Interviewer: The target is the LysR substrate binding domain protein from Limosilactobacillus, possibly just one domain of it: MDTRVLKYFLTVANTNNITKAAKQLHITQPTLSRQIMELERELDVALFDRTQRQLQLTKAGVLFQQRATTLLQLVDQTKDDLHQQEKELVGSVNLGCVASLASPFHDEDGQRLSKGVSGCPL

The starting nanobody, numbered sequentially along its chain, is: QVQLQESGGGLVQAGGSLRLSCKASGIIVSRRTMTWYRQAPGKERELVALIYTSGSTATVDSVKGRFTISRDNVQNTVYLEMNNLKPEDTAVYYCNARNSRTSVEYWGQGTQVTVSS

Predicted starting complex, target first:
């Protein structure tokens, strides 16, 4: 189970139409249908009710829709947090160790990363 | 020791019917998703139908309305009823079970289905 199949599932859930979802995802409907069924096999539960003419979520499908949305948001938030941590690290180095003739500890900007290289906390 | 044994394959004319059986031992078919796959000559193995623990089922579009997966919990057996068979249904059919806790997959040896025109 990966983020790609979570996006596939959510697109089908939001359109209630597997052909329309496949068009939006730029893949074939047989491919999308198979990916959803493989996800359901992995989860050991039906996510869609196929007994009706219109594709609908099961009770498990509704829960999974909520969880898949949260999982994708957590992935995005994790990427943002890692990017912000890198920005804070670079910012801390720039503020605390301003440019000096010091060795290769300087960032790519060549600025001193802290107030005085010796004793500068990172 | 999980074992899956397929049977019921054979040669049939187009438009005909077959019923495949998958007898299981070492697992309980009603306690996990059971799946039929098939592999045609020169092609990759593809999912055909599955039955969930709830008893609800799903089939791929190419066999929808023609194939029905079912199970018998007393016999611990999964079935694939195949109606209106077409030459493109010619393949080796495999029964599959997956342990959702360990992700271990179990496969049968397969049964040949040949549909003549």
């Amino acid at each position: 189970m990966d983020t790609r199949v979570l996006k596939y599932f959510l697109t089908v859930a939001n359109t209630n139409n597997i052909t329309k979802a496949a068009k939006q995802l730029h893949i074939t409907q047989p491919t999308l249908s198979r990916q959803i069924m493989e996800l359901e096999r992995e989860l050991d539960v039906a996510l869609f009710d196929r007994t009706q003419r219109q594709l609908q979520l099961t009770k498990a499908g509704v829960l999974f829709q909520q969880r898949a949305t949260t999982l994708l948001q957590l992935v995005d938030q994790t990427k943002d947090d890692l990017h912000q941590q890198e920005k804070e690290l670079v910012g801390s180095v720039n503020l605390g160790c301003v440019a000096s003739l010091a060795s290769p500890f300087h960032d790519e900007d060549g600025q001193r990363l802290s107030k005085g290289v010796s004793g500068c906390p990172l | 020791q999980v074992q899956l044994q397929e049977s019921g394959g054979g040669l049939v004319q187009a438009g005909g019917s077959l019923r495949l059986s998958c007898k299981a031992s070492g697992i309980i078919v009603s306690r996990r998703t059971m799946t039929w796959y098939r592999q045609a000559p020169g092609k990759e193995r593809e999912l055909v139908a599955l039955i969930y623990t709830s008893g609800s089922t799903a089939t791929v579009d190419s066999v929808k309305g023609r194939f029905t997966i079912s199970r018998d919990n007393v016999q611990n057996t999964v079935y694939l009823e195949m109606n209106n068979l077409k030459p493109e249904d010619t393949a080796v059919y495999y029964c599959n079970a997956r342990n959702s806790r360990t992700s271990v997959e179990y496969w049968g040896q397969g049964t040949q289905v040949t549909v003549s025109s």

Designer: Every structure and outcome here is a computed prediction, with no binding measurement behind it.

Interviewer: Is the Y52D variant, mutated in the binder's CDR2, going to bind the target worse?

Designer: Yes, it is predicted to. Y52 hydrogen-bonds to the target's E40 and rests against that residue and the loop residues V45 and A46. With aspartate, the binder has no reliable placement. Losing the ring and bringing a negative charge near E40 could both hurt. The starting sequence remains the working design.

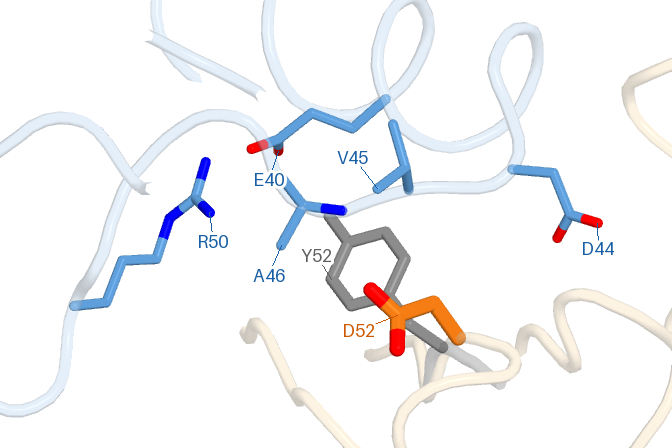
Y52D laid onto the earlier pose, with the old side chain gray, the new one orange, and target residues E40, D44, V45, A46 and R50 blue. Each close-up shows one of several predicted models, with close polar atoms joined by dashes; the text counts only contacts that most of the models share.

Interviewer: Does T33V, in CDR1, confer improved recognition of the target?

Designer: Yes, predicted recognition improves. Threonine touches the target's R41 and hydrogen-bonds to D44 through both side chain and backbone. Valine gives up the side-chain bond, keeps the other contacts and now leans against D44. A methyl may suit this spot better than a hydroxyl, since the stem of an arginine is largely hydrocarbon. T33V joins the working design.

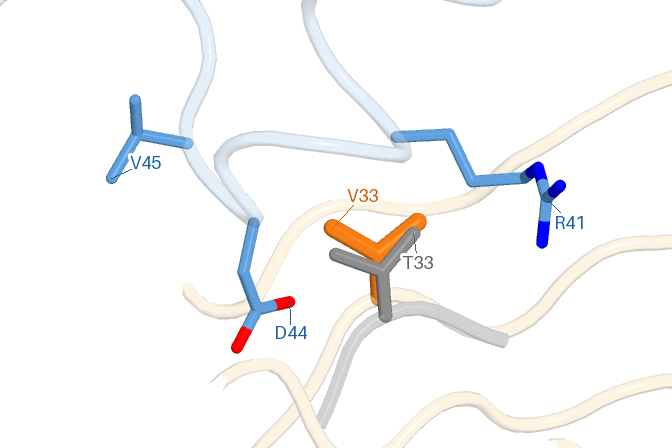
T33V with target residues R41, D44 and V45.

Interviewer: How does L50Q, in CDR2, compare with the working design?

Designer: It probably outperforms it. Leucine only touches the target's M37. Glutamine keeps that contact, hydrogen-bonds to the M37 backbone and reaches R41, while the binder's T53 settles against the target's D44. These additions may account for the gain, and the mutation is carried forward.

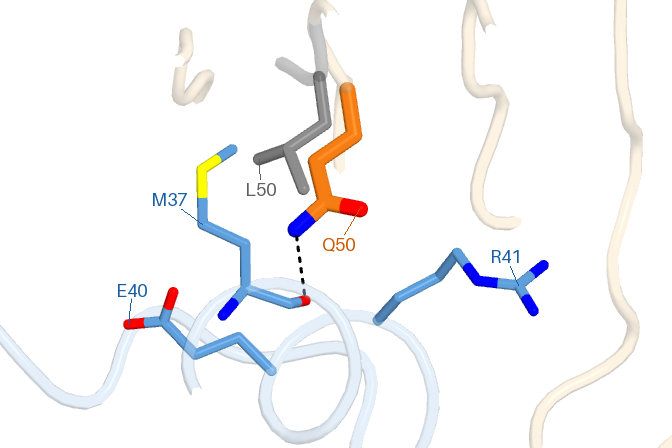
L50Q with target residues M37, E40 and R41.

Interviewer: In which direction does R98L, in CDR3, shift affinity?

Designer: Upward; affinity likely rises. The binder's R98 touches the target's R41 and E42 and hydrogen-bonds to the E42 backbone, but it holds a positive charge close to R41. Leucine touches only R41, and the binder's S100 loses contact with the target's D44. Relief from repulsion plausibly outweighs those losses. The working design is now T33V/L50Q/R98L.

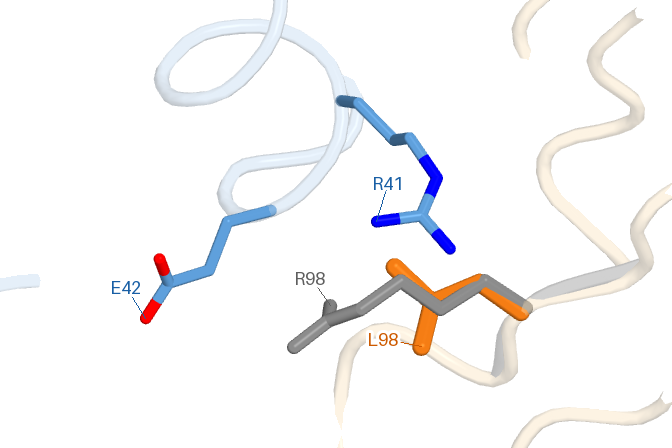
R98L with target residues R41 and E42.

Interviewer: With L98W at that same position, would you call the result a stronger or weaker binder?

Designer: Neither; the prediction is comparable. Tryptophan keeps leucine's contact with the target's R41, extends to E42 and hydrogen-bonds to its backbone. The extra contacts bring no evident benefit, so L98 stays.

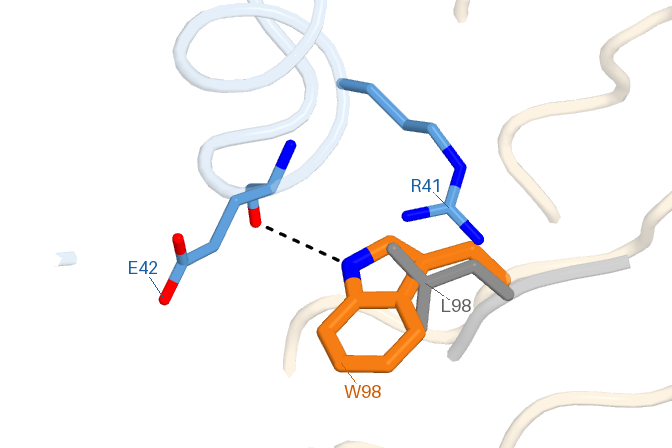
L98W with target residues R41 and E42.

Interviewer: Back in CDR2, is Y52S going to bind worse?

Designer: Yes, far worse in the prediction. In the working design, Y52 lies across the target's E40, D44, V45 and A46, where a helix runs into a loop. The serine variant yields no dependable complex. Serine retains a hydroxyl and adds no charge, which suggests that the ring's broad surface is what is missed. We keep tyrosine.

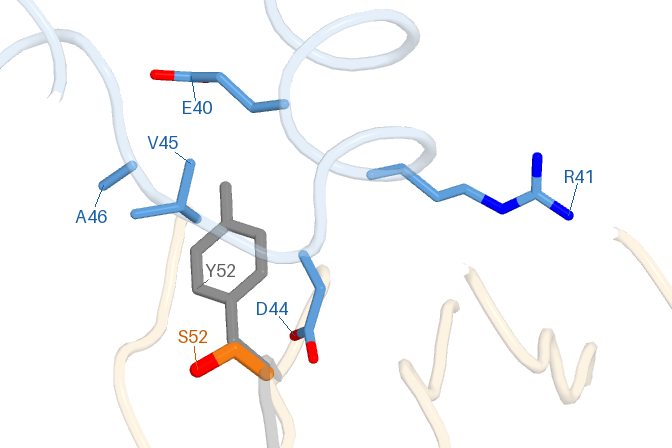
Y52S laid onto the earlier pose, with target residues E40, R41, D44, V45 and A46.

Interviewer: Does Y52W improve recognition?

Designer: No, predicted recognition worsens. Tryptophan covers the same target residues as tyrosine and adds a hydrogen bond to the E40 backbone, so the contacts don't explain the drop. The larger ring may simply fit less comfortably. Y52 stays.

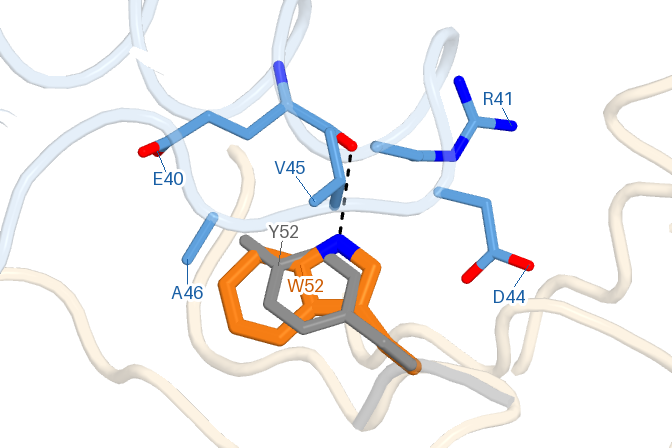
Y52W with target residues E40, R41, D44, V45 and A46.

Interviewer: How do you evaluate N96Y, in the binder's CDR3, against the working design?

Designer: It probably underperforms, by a wide margin. N96 hydrogen-bonds to the target's R41, and with tyrosine the binder's position becomes uncertain. Several binder side chains already surround that arginine, so a bulky ring may be hard to accommodate. The mutation is dropped.

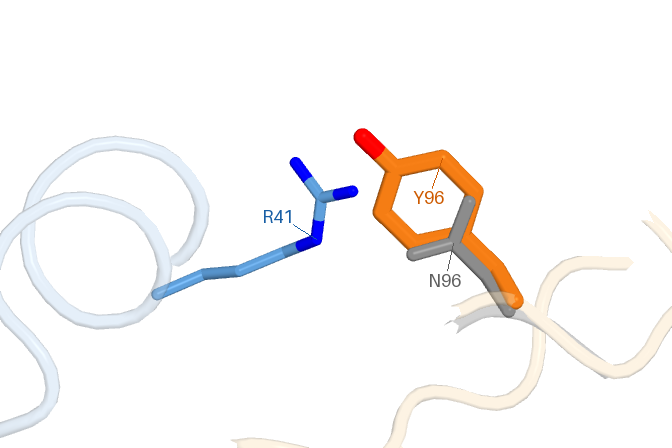
N96Y laid onto the earlier pose, with target residue R41.

Interviewer: Which way does L98E move affinity?

Designer: Downward; affinity likely drops a long way. Glutamate touches the target's R41, as leucine does, and adds a salt bridge to it, so the contacts alone would suggest a gain. Perhaps the charge is costly to strip of water, or sits poorly near the target's E42 and the binder's E105. Leucine remains.

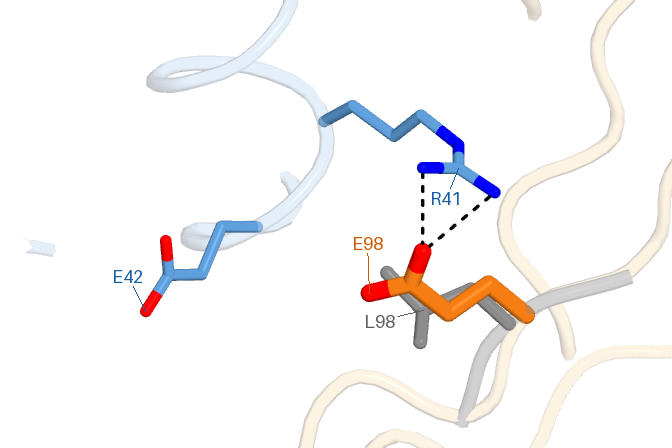
L98E with target residues R41 and E42.

Interviewer: Would Y52K make a stronger or weaker binder?

Designer: Much weaker, by the prediction. Tyrosine's contacts with the target's E40, D44, V45 and A46 give way to a complex too uncertain to interpret. Lysine could in principle pair with the acidic residues there, but a flexible charged chain apparently cannot stand in for a flat ring. The working design is unchanged.

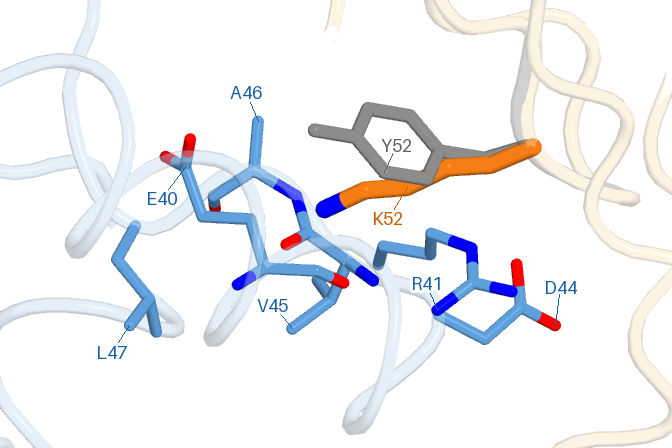
Y52K laid onto the earlier pose, with target residues E40, R41, D44, V45, A46 and L47.

Interviewer: Is the E105L variant, in CDR3, going to bind worse?

Designer: Yes, it is expected to bind far worse. E105 forms a salt bridge with the target's R41, which leucine only grazes. Other contacts shift too. The binder's V33 gains a backbone hydrogen bond to D44 and touches V45, and Y52 hydrogen-bonds to E40, but Y52 leaves D44 and T53 loses its hydrogen bonds to it. The missing charge pair is the likeliest cause, and E105 is retained.

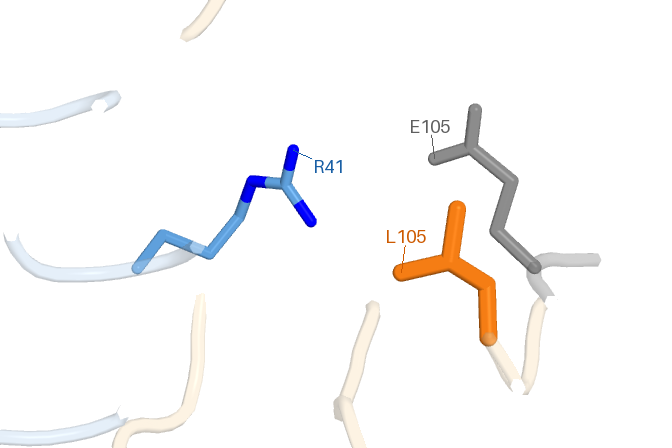
E105L with target residue R41.

Interviewer: Does Q50L, restoring the original CDR2 residue, improve recognition?

Designer: Yes, recognition is predicted to improve. Glutamine touches the target's M37 and R41 and hydrogen-bonds to the M37 backbone, whereas leucine now touches only R41. The contacts don't explain the reversal. The binder has acquired R98L since the earlier comparison, so the preference at position 50 may depend on what else surrounds R41. The working design becomes T33V/R98L.

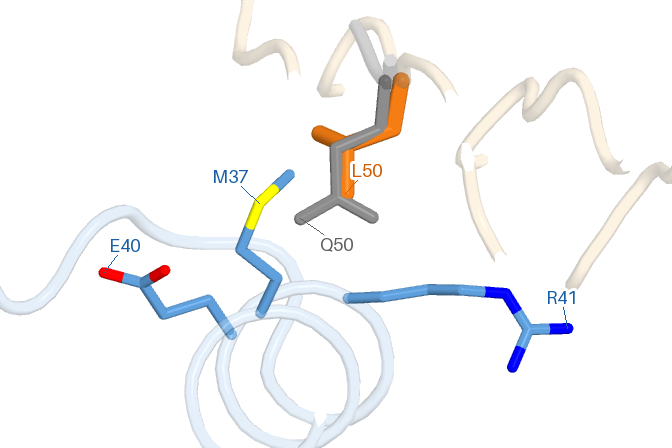
Q50L with target residues M37, E40 and R41.

Interviewer: How does L98F measure up against that design?

Designer: It probably matches it. Phenylalanine preserves leucine's contact with the target's R41 and also reaches E42. As with tryptophan, the added surface makes no clear difference, suggesting that an uncharged, hydrophobic side chain matters more here than its exact size. We stay with leucine.

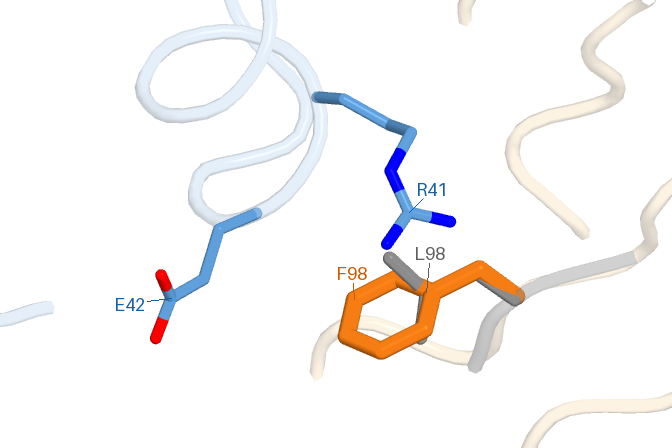
L98F with target residues R41 and E42.

Interviewer: What direction do you predict for affinity with T35R, in CDR1?

Designer: Downward; it likely falls sharply. The binder's small T35 sits against the target's R41, and the arginine variant finds no convincing arrangement on the target. Crowding and repulsion between like charges are both plausible, and this mutation cannot separate them. T35 is kept.

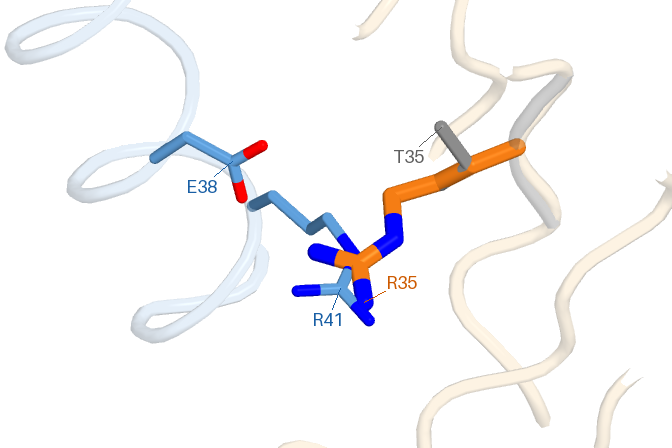
T35R laid onto the earlier pose, with target residues E38 and R41.

Interviewer: If N96Y is made now, with leucine back at position 50, is the binder stronger or weaker?

Designer: Far weaker, as predicted before. This time there is a complex to inspect: tyrosine hydrogen-bonds to the target's R41, as asparagine does, and also presses against it. Elsewhere, the binder's V33 gains a backbone hydrogen bond to D44, L50 touches M37 and Y52 hydrogen-bonds to E40. However, V33 loses R41, Y52 loses D44, and T53 loses its backbone bond to D44. The ring may fit only by disturbing its neighbours, so N96 stays.

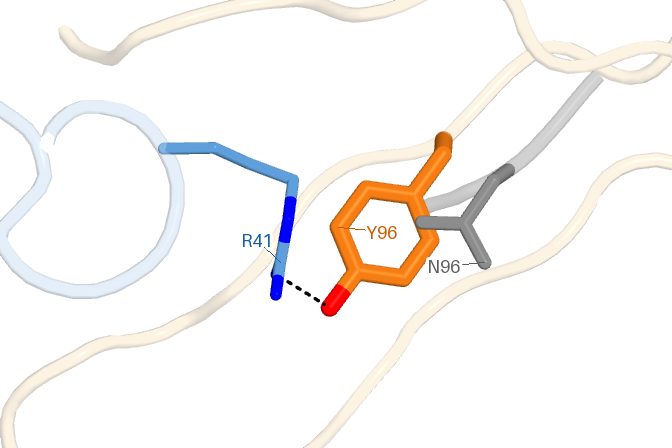
N96Y with target residue R41.

Interviewer: Is N96K going to bind the target worse?

Designer: Yes, the modelled binding is much worse. Asparagine's hydrogen bond to the target's R41 is replaced by no trustworthy arrangement at all. Lysine is longer, cannot accept a hydrogen bond from arginine and would bring a positive charge beside it, any of which could contribute. The mutation is left out.

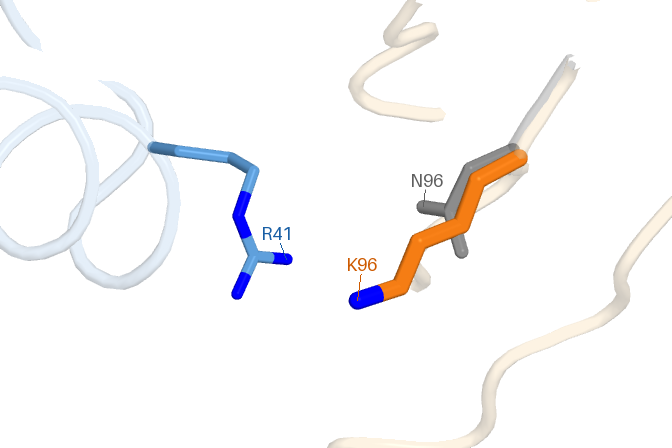
N96K laid out in close-up with target residue R41.

Interviewer: Which design is the best overall?

Designer: T33V/R98L, which is predicted to bind far better than the start and has a confidently modelled interface: QVQLQESGGGLVQAGGSLRLSCKASGIIVSRRVMTWYRQAPGKERELVALIYTSGSTATVDSVKGRFTISRDNVQNTVYLEMNNLKPEDTAVYYCNALNSRTSVEYWGQGTQVTVSS

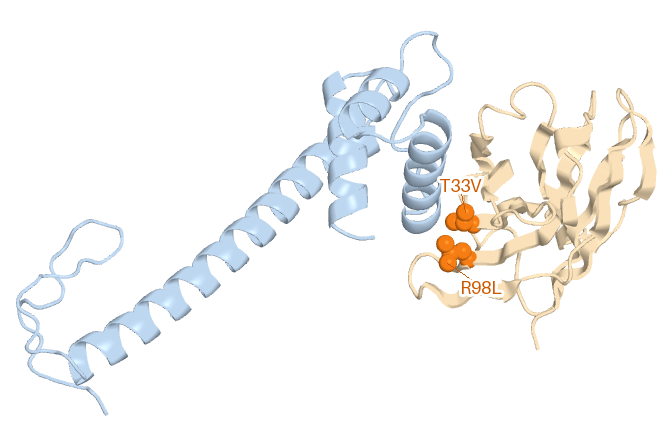
The whole final complex, with the target pale blue, the binder pale orange and the side chains that differ from the start as orange spheres.

Interviewer: What does this target want from a binder?

Designer: The predictions favor a close, mixed setting around the target's helical R41. The binder's E105 supplies a salt bridge, N96 and Y37 supply hydrogen bonds, and V33, T35, L50 and L98 rest against it. Position 96 does best with compact asparagine, and position 33 prefers valine to threonine. Position 98 suits leucine, phenylalanine or tryptophan about equally. At position 50, the choice between leucine and glutamine appears to depend on the surrounding sequence.

Next to that site, the target's E40 and its D44 to A46 loop favor tyrosine at binder position 52, with T53 hydrogen-bonding to D44. The binder's framework contributes too, though no mutation tests it: L47 and V60 touch the target's M37, Y37 hydrogen-bonds to E38, E46 pairs with R34, and D61 hydrogen-bonds to Q29.

The predictions disfavor positive side chains near the target's R41, either charge at binder position 98, added bulk at 96, and giving up Y52 or E105. An extra hydrogen bond or salt bridge does not by itself promise better predicted binding.